# Tuning a nanobody against a zinc-finger protein, swap by swap

The starting design is a 120-residue nanobody modelled against a transcription factor zinc-finger domain-containing protein from Micromonosporaceae.

Target sequence, possibly one domain of the protein: MNDSEKFACTSCGQDWQTWYRVRGGGRLFLLCPECDAVWLPGDDRTGPPKHHLGALFGPQPKFFNAWALIEECPAPPAD

Starting nanobody: QVKLQQSGGGLVQPGGSLRLSCAASESFRENSIIGWYRQAPGNQRELVATIPFASHKGYADSVKGRFTISRDNAKNTVYLQMNNLEPGDTAVYYCNLYVVVDLFSYVEYWGQGTQVTVSS

Structure prediction before any mutation:
């Protein structure tokens, strides 16, 4: 089977889980750009998210801009 | 360990201006956000301005249009230009460096604090 796997956001249903990483860091995670839901390595992508970007780095006001600390990445290799 | 050395501050009349400085002991990183916080007596510390490494500056509504955060990367220094100061701006101001180390880890560094007093 040769389908690209896209996983919809199971929290808001309005966007896809897209690959990101912390700037300067190495580990990848999935994030919904619409609602900021986060799935970490090992999380069940078909289940509810266990994390949220706004709380991932401590509780912060919106203008703190936690989005500045992360960058979008290409999907990792299948293996 | 990053050290943050603050300077500036003082007593000013309403409508006046002050510029705060915060010098870091090392270069700012792309995985960091620099902020200015303030704390008036009897209140919680509040974030008033932020400057990420390469993204938009942010401001609390109470200071928009009057305060400007800026950075000089060659000097490892961040500034807060405060114009048209009001008595409600009276507080101790702290610079903060927020560094993300890994997915679950962040570190905060704080300057020593600088008193700003706006009084007639």

The nanobody's CDR3 lies across a largely hydrophobic surface that includes the target's Phe29, Leu40, Phe57 and Leu69. CDR2 and nearby framework residues cover the target's helical Phe63 and Phe64, while CDR1 reaches its Arg23. Numbering is sequential along each chain, not by an antibody scheme.

All structures and binding changes here come from computation, not from lab measurements. Each candidate is built on the best design so far, called the reference.

## Glycine at 55, alanine at 58

Q: What comes of glycine in place of Ser55 and alanine in place of Gly58, both in CDR2?

A: The pair is predicted to be tolerated, with no gain, so the reference stays. Position 55 loses its hydrogen bond to the target's Asn65. Ala58 settles against target Phe63, while the binder's Thr50 lets go of target Phe63 and Phe64.

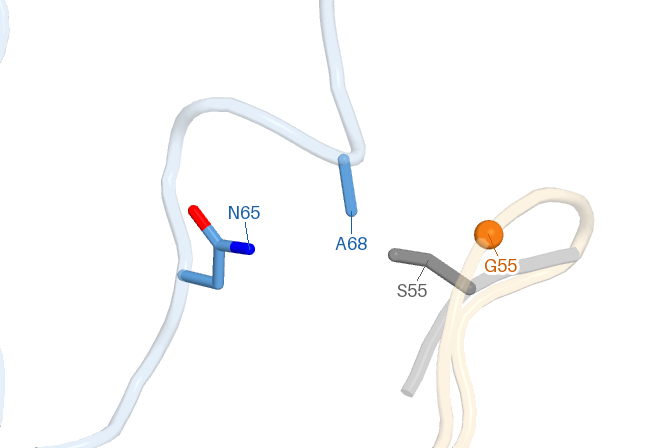
Glycine (new, orange) in place of Ser55 (old, gray), with the target's Asn65 and Ala68 in blue. Here and below, any dashes link polar atoms that lie close in one sampled model; the text follows the consensus of the predictions, so the two can differ.

## Glutamate at 103

Q: How does CDR3 take glutamate in place of Leu103?

A: Computed binding holds level, and leucine stays. Glutamate trades contact with the target's Phe29 for a salt bridge to its Arg27. The binder's Phe104 gains packing while its Thr50 and Ser55 lose hydrogen bonds, so gains and losses may cancel.

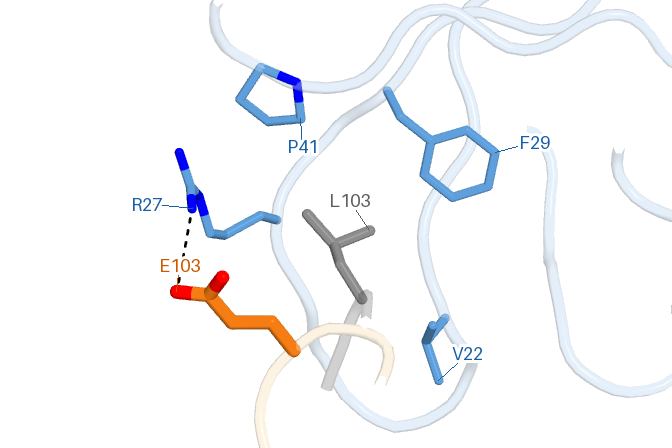
Glutamate in place of Leu103, near target Arg27 and Phe29.

## Aspartate at 31

Q: What does aspartate in place of Asn31 do in CDR1?

A: It is expected to make little difference and is not kept. Asparagine rests against the target's Arg23, whereas aspartate only grazes it, forming no salt bridge despite the opposite charges.

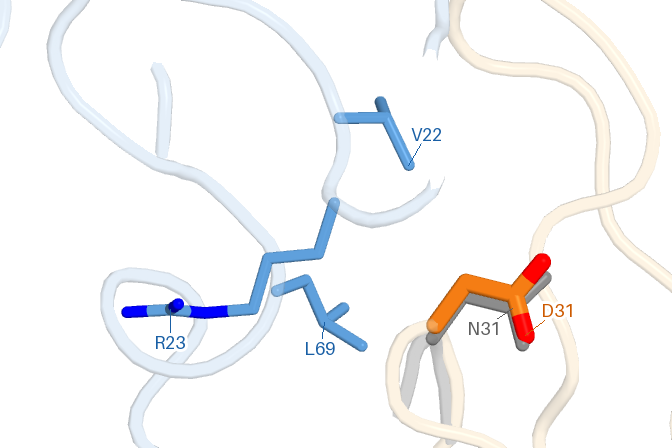
Aspartate in place of Asn31, with target Val22, Arg23 and Leu69.

## Alanine at 100

Q: What happens with alanine in place of Val100 in CDR3?

A: Computed binding goes up, and this candidate becomes the reference. Valine touches the target's Val22, Phe57 and Leu69; alanine keeps Phe57 and Leu69. A smaller side chain may let the loop sit more comfortably, though the contacts alone do not explain the gain.

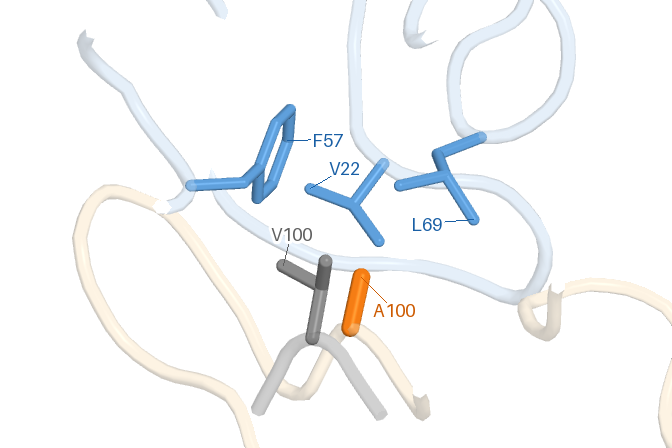
Alanine in place of Val100, with target Val22, Phe57 and Leu69.

## Phenylalanine at 59

Q: Does phenylalanine in place of Tyr59 matter in CDR2?

A: The swap is computed to be neutral and is left behind. Either ring only brushes the target's Phe63, so the hydroxyl seems to have little role in the interface.

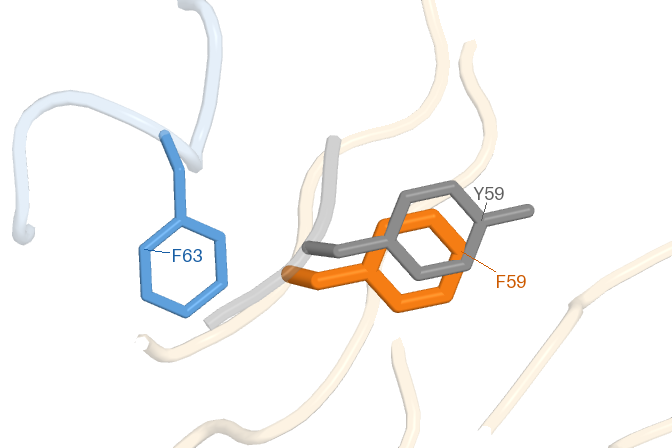
Phenylalanine in place of Tyr59, near target Phe63.

## Leucine at 102

Q: How does leucine in place of Asp102 fare in CDR3?

A: It is expected to reduce affinity, so aspartate stays. Asp102 hydrogen bonds to the backbone of the target's Arg27. Leucine's hydrocarbon side chain cannot do that and finds only glancing contacts in return, which probably accounts for the loss.

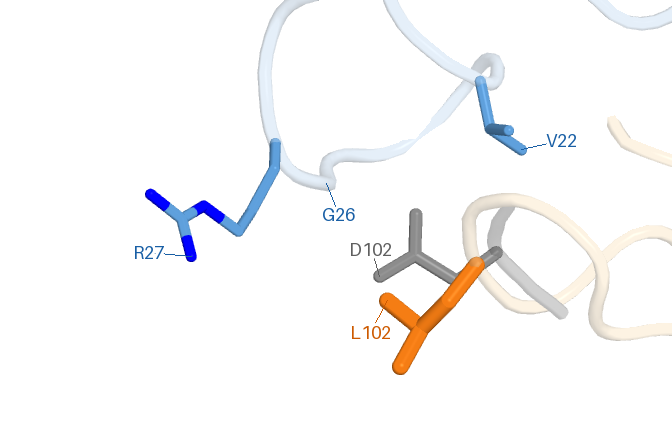
Leucine in place of Asp102, with target Val22, Gly26 and Arg27.

## Aspartate at 104

Q: And aspartate in place of Phe104, further along CDR3?

A: This is predicted to be tolerated, leaving the reference as it is. The phenyl ring lies against the target's Leu40 and Leu56, and aspartate retains only Leu56. The binder's Ala100 picks up target Val22, perhaps compensating.

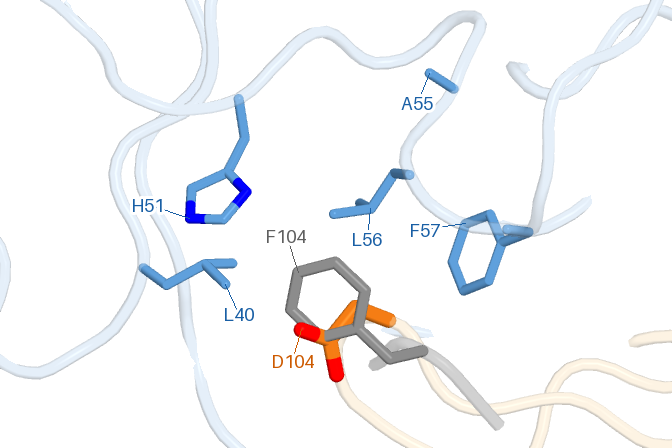
Aspartate in place of Phe104, near target Leu40, His51 and Leu56.

## Glutamate at 31

Q: What is the effect of glutamate in place of Asn31 in CDR1?

A: Computed binding is about the same, and asparagine remains. Both side chains lean on the target's Arg23. As with aspartate, a negative charge near this arginine brings no evident benefit.

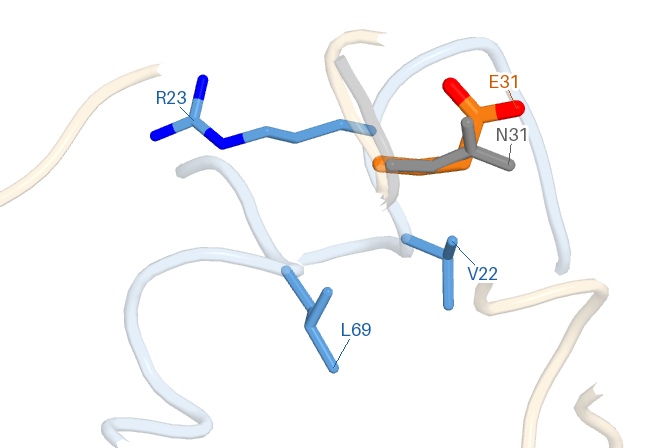
Glutamate in place of Asn31, with target Val22, Arg23 and Leu69.

## Asparagine at 58

Q: How does CDR2 respond to asparagine in place of Gly58?

A: The swap is computed to be unfavorable and is dropped. Asparagine presses on the target's Phe63, which glycine hardly reaches, and the binder's Thr50 loses its hold on target Phe63 and Phe64. Earlier neutral candidates lose that hold too, so the cost may lie in fitting a larger, polar group beside the ring.

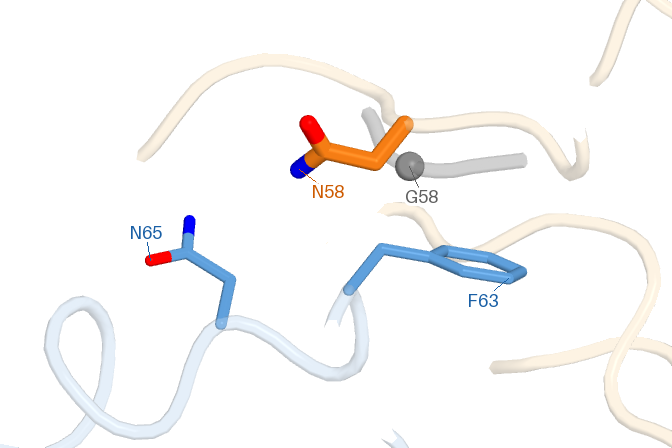
Asparagine in place of the binder's Gly58, with target Phe63 and Asn65.

## Leucine at 30, threonine at 98

Q: What follows from leucine in place of Glu30 in CDR1, plus threonine in place of Tyr98 in CDR3?

A: Computed binding goes down sharply, and neither is kept. Tyr98 nestles among the target's Phe57, Phe64 and Leu69 and hydrogen bonds to the Phe57 backbone; threonine scarcely reaches Phe64. Leu30 also loses most of glutamate's contact with target Arg23. This candidate cannot separate the two effects.

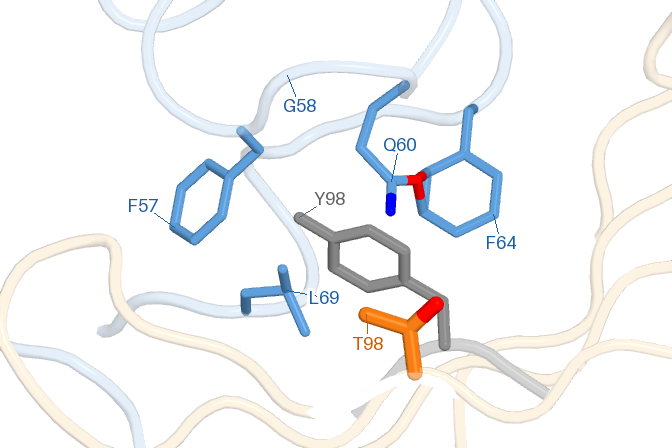
Threonine in place of Tyr98, near target Phe57, Phe64 and Leu69.

## Valine at 103

Q: What about valine in place of Leu103 in CDR3?

A: It is expected to enhance affinity and joins Ala100 in the reference. Leucine contacts the target's Arg27 and Phe29, while valine meets Phe29 and Leu40. The shorter, branched side chain appears to find more uniformly hydrophobic company.

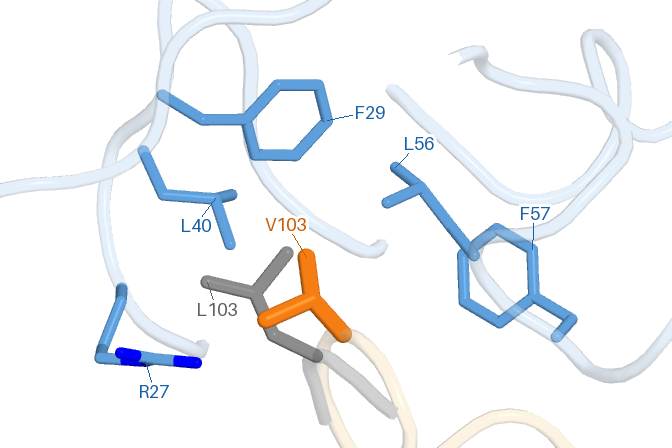
Valine in place of Leu103, near target Arg27, Phe29 and Leu40.

## Arginine at 55, aspartate at 58

Q: How do arginine in place of Ser55 and aspartate in place of Gly58 play out in CDR2?

A: Together they are expected to hurt, and both are discarded. Arg55 touches the target's Ala68 but gives up the bond to its Asn65 and brings a positive charge near its Arg23. Asp58 sits against target Phe63, and the binder's Thr50 again disengages. Charge repulsion or crowding at 58 could be responsible.

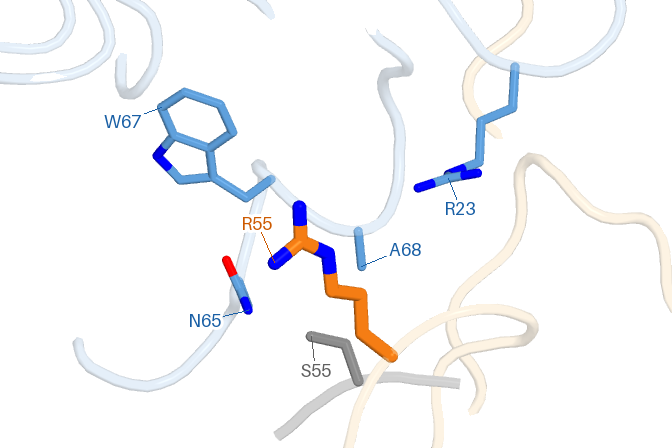
Arginine in place of Ser55, near target Arg23, Asn65 and Ala68.

## Serine at 98

Q: What does serine in place of Tyr98 do in CDR3?

A: It is predicted to be severely damaging, so tyrosine stays. Serine loses both the ring's packing and the hydrogen bond to the target's Phe57 backbone. This suggests that the threonine swap could have caused much of the earlier large drop.

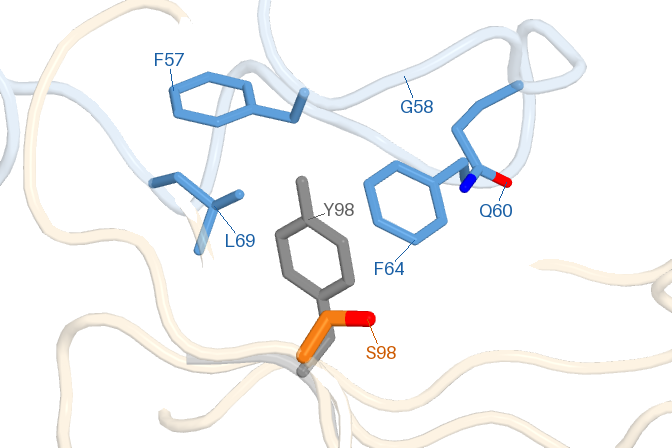
Serine in place of Tyr98, near target Phe57, Phe64 and Leu69.

## Glycine at 56

Q: Does glycine in place of His56 change things in CDR2?

A: Predicted affinity hardly moves, and the reference stands. Both residues only skim the target's Asn65. New contacts from the binder's Ala54 and Ser55, to target Arg23 and Ala68 respectively, bring no clear advantage.

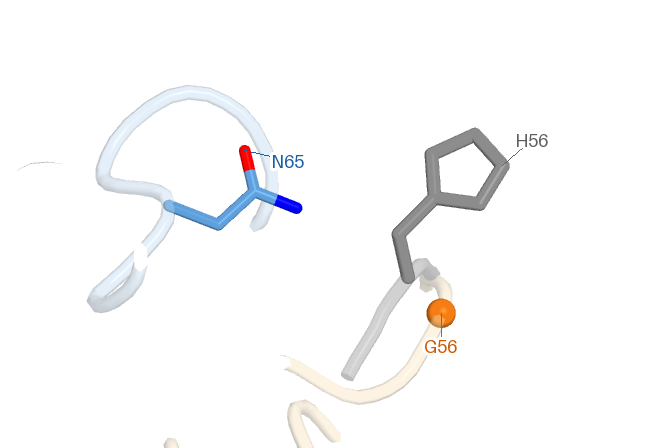
Glycine in place of His56, near target Asn65.

## Aspartate at 55, phenylalanine at 106

Q: What of aspartate in place of Ser55 in CDR2, with phenylalanine in place of Tyr106 in CDR3?

A: The pair is computed to be neutral and is not carried forward. Asp55 loses the bond to the target's Asn65. Phe106 stays on target Phe57 but leaves target Gly58. Both lost contacts look dispensable here.

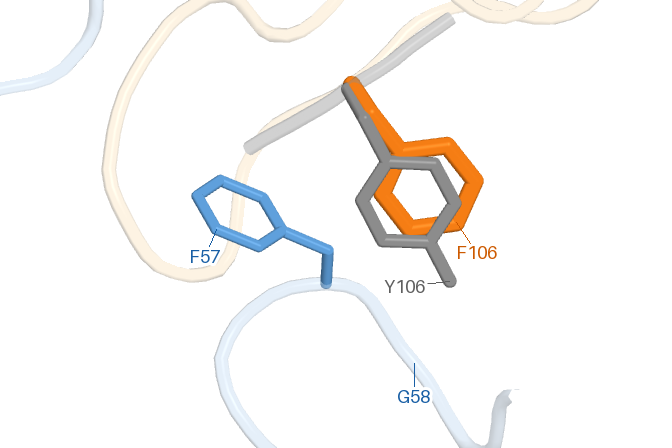
Phenylalanine in place of Tyr106, with the target's Phe57 and Gly58.

## Asparagine at 98

Q: How does asparagine in place of Tyr98 fare in CDR3?

A: It is predicted to be tolerated, without displacing the reference. Asparagine gives up packing against the target's Phe57 and Leu69, yet keeps the Phe57 backbone hydrogen bond and contact with Phe64. Serine and threonine hold neither properly, which may explain the difference.

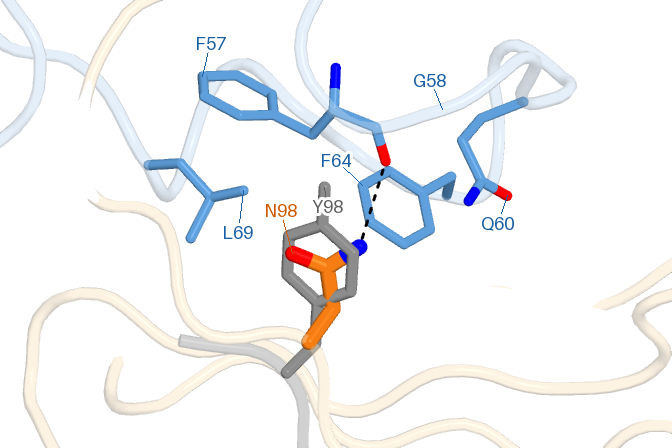
Asparagine in place of Tyr98, near target Phe57, Phe64 and Leu69.

## Phenylalanine at 98, tyrosine at 104

Q: What happens when CDR3 gets phenylalanine in place of Tyr98 and tyrosine in place of Phe104?

A: The pair is predicted to be advantageous, and both enter the reference. Phe98 lacks the hydrogen bond but preserves the packing against target Phe57, Phe64 and Leu69. Tyr104 keeps the contacts with target Leu40, His51 and Leu56, including a backbone bond to Leu56, and adds a hydrogen bond to His51. That bond may contribute, but neither swap is tested alone.

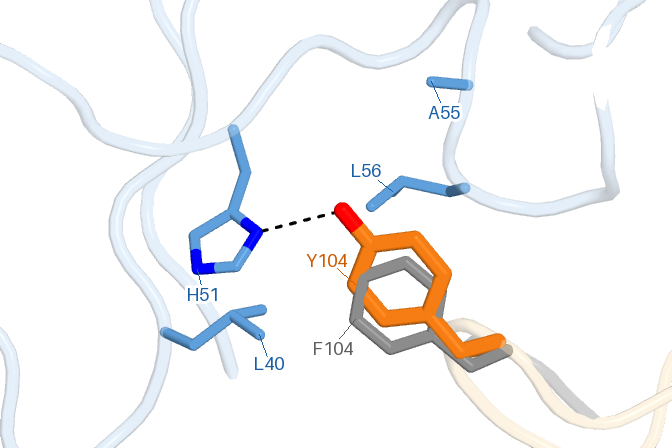
Tyrosine in place of Phe104, near target Leu40, His51 and Leu56.

## Serine at 103

Q: What comes of serine in place of Val103 in CDR3?

A: Computed binding goes down, so valine stays. Small, polar serine abandons the target's Phe29, Leu40 and Leu56. The binder's Asp102 also loses its salt bridge to target Arg27, and Tyr104 its bond to target His51, although new hydrogen bonds to the target's backbone appear. Valine may therefore help position its neighbors.

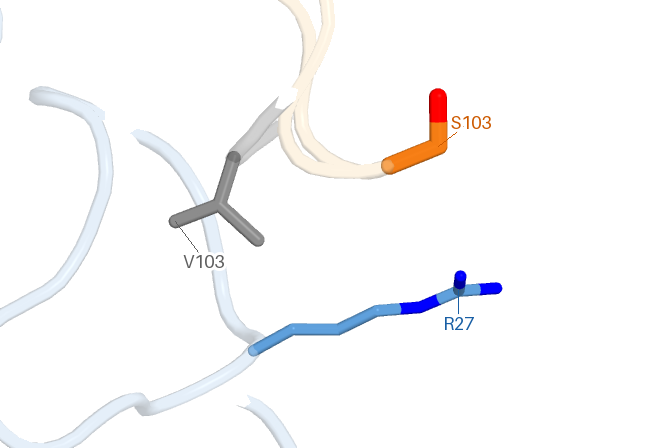
Serine in place of Val103 near target Arg27, with the old binder laid onto the new pose.

## Tryptophan at 104, phenylalanine at 106

Q: How does CDR3 take tryptophan in place of Tyr104 and phenylalanine in place of Tyr106?

A: The combination is expected to reduce affinity and is set aside. Tryptophan covers the same target residues but lacks the bond to His51, and Phe106 again leaves target Gly58. Since Phe106 is tolerated in another pairing, position 104 is the likelier cause, though it is not isolated.

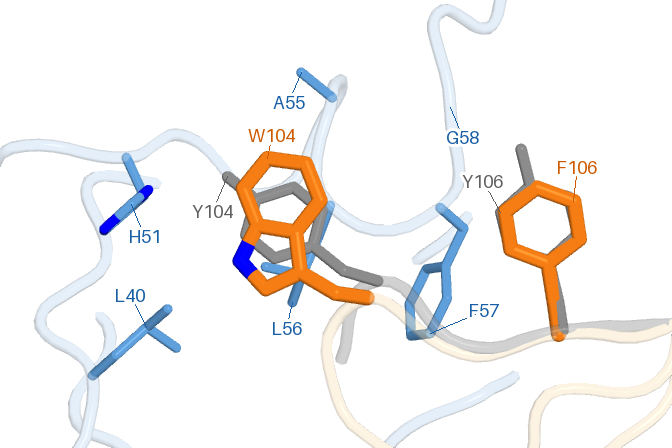
Tryptophan in place of Tyr104 and phenylalanine in place of Tyr106, near target Leu40, His51, Leu56 and Phe57.

## The final design

The best design carries Ala100, Val103, Phe98 and Tyr104, all in CDR3. Its computed binding is far better than the starting design's, and its interface is predicted with confidence.

Final sequence: QVKLQQSGGGLVQPGGSLRLSCAASESFRENSIIGWYRQAPGNQRELVATIPFASHKGYADSVKGRFTISRDNAKNTVYLQMNNLEPGDTAVYYCNLFVAVDVYSYVEYWGQGTQVTVSS

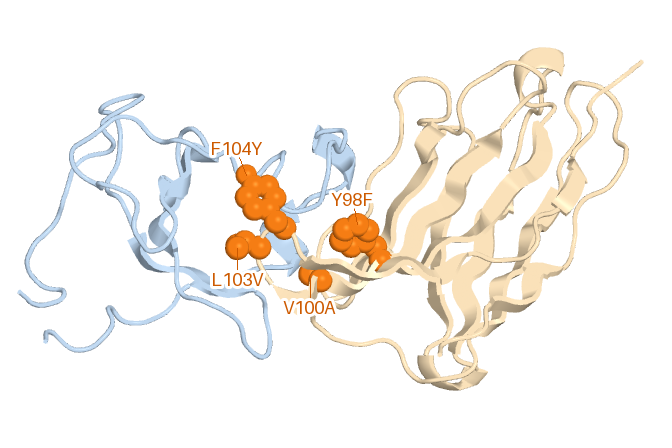
The final complex, with the target pale blue, the binder pale orange and the changed side chains as orange spheres.

## What this target wants

The predictions favor a CDR3 fitted closely to the target's hydrophobic surface. Position 98 is well served by an aromatic ring against target Phe57, Phe64 and Leu69, though asparagine that keeps the backbone bond is tolerated. Compact nonpolar side chains are preferred nearby: alanine at 100 and valine at 103. Aspartate suits 102, where it pairs with target Arg27. Tyrosine at 104, bonded to target His51, is favored alongside Phe98.

Outside CDR3, the binder's Ile33 and Leu47 pack around target Phe64 but are untested, and the swaps tried at 31, 56 and 59 change little. The predictions argue against serine or probably threonine at 98, leucine at 102, serine at 103, larger polar residues at the binder's 58 and, less certainly, arginine at 55 and tryptophan at 104.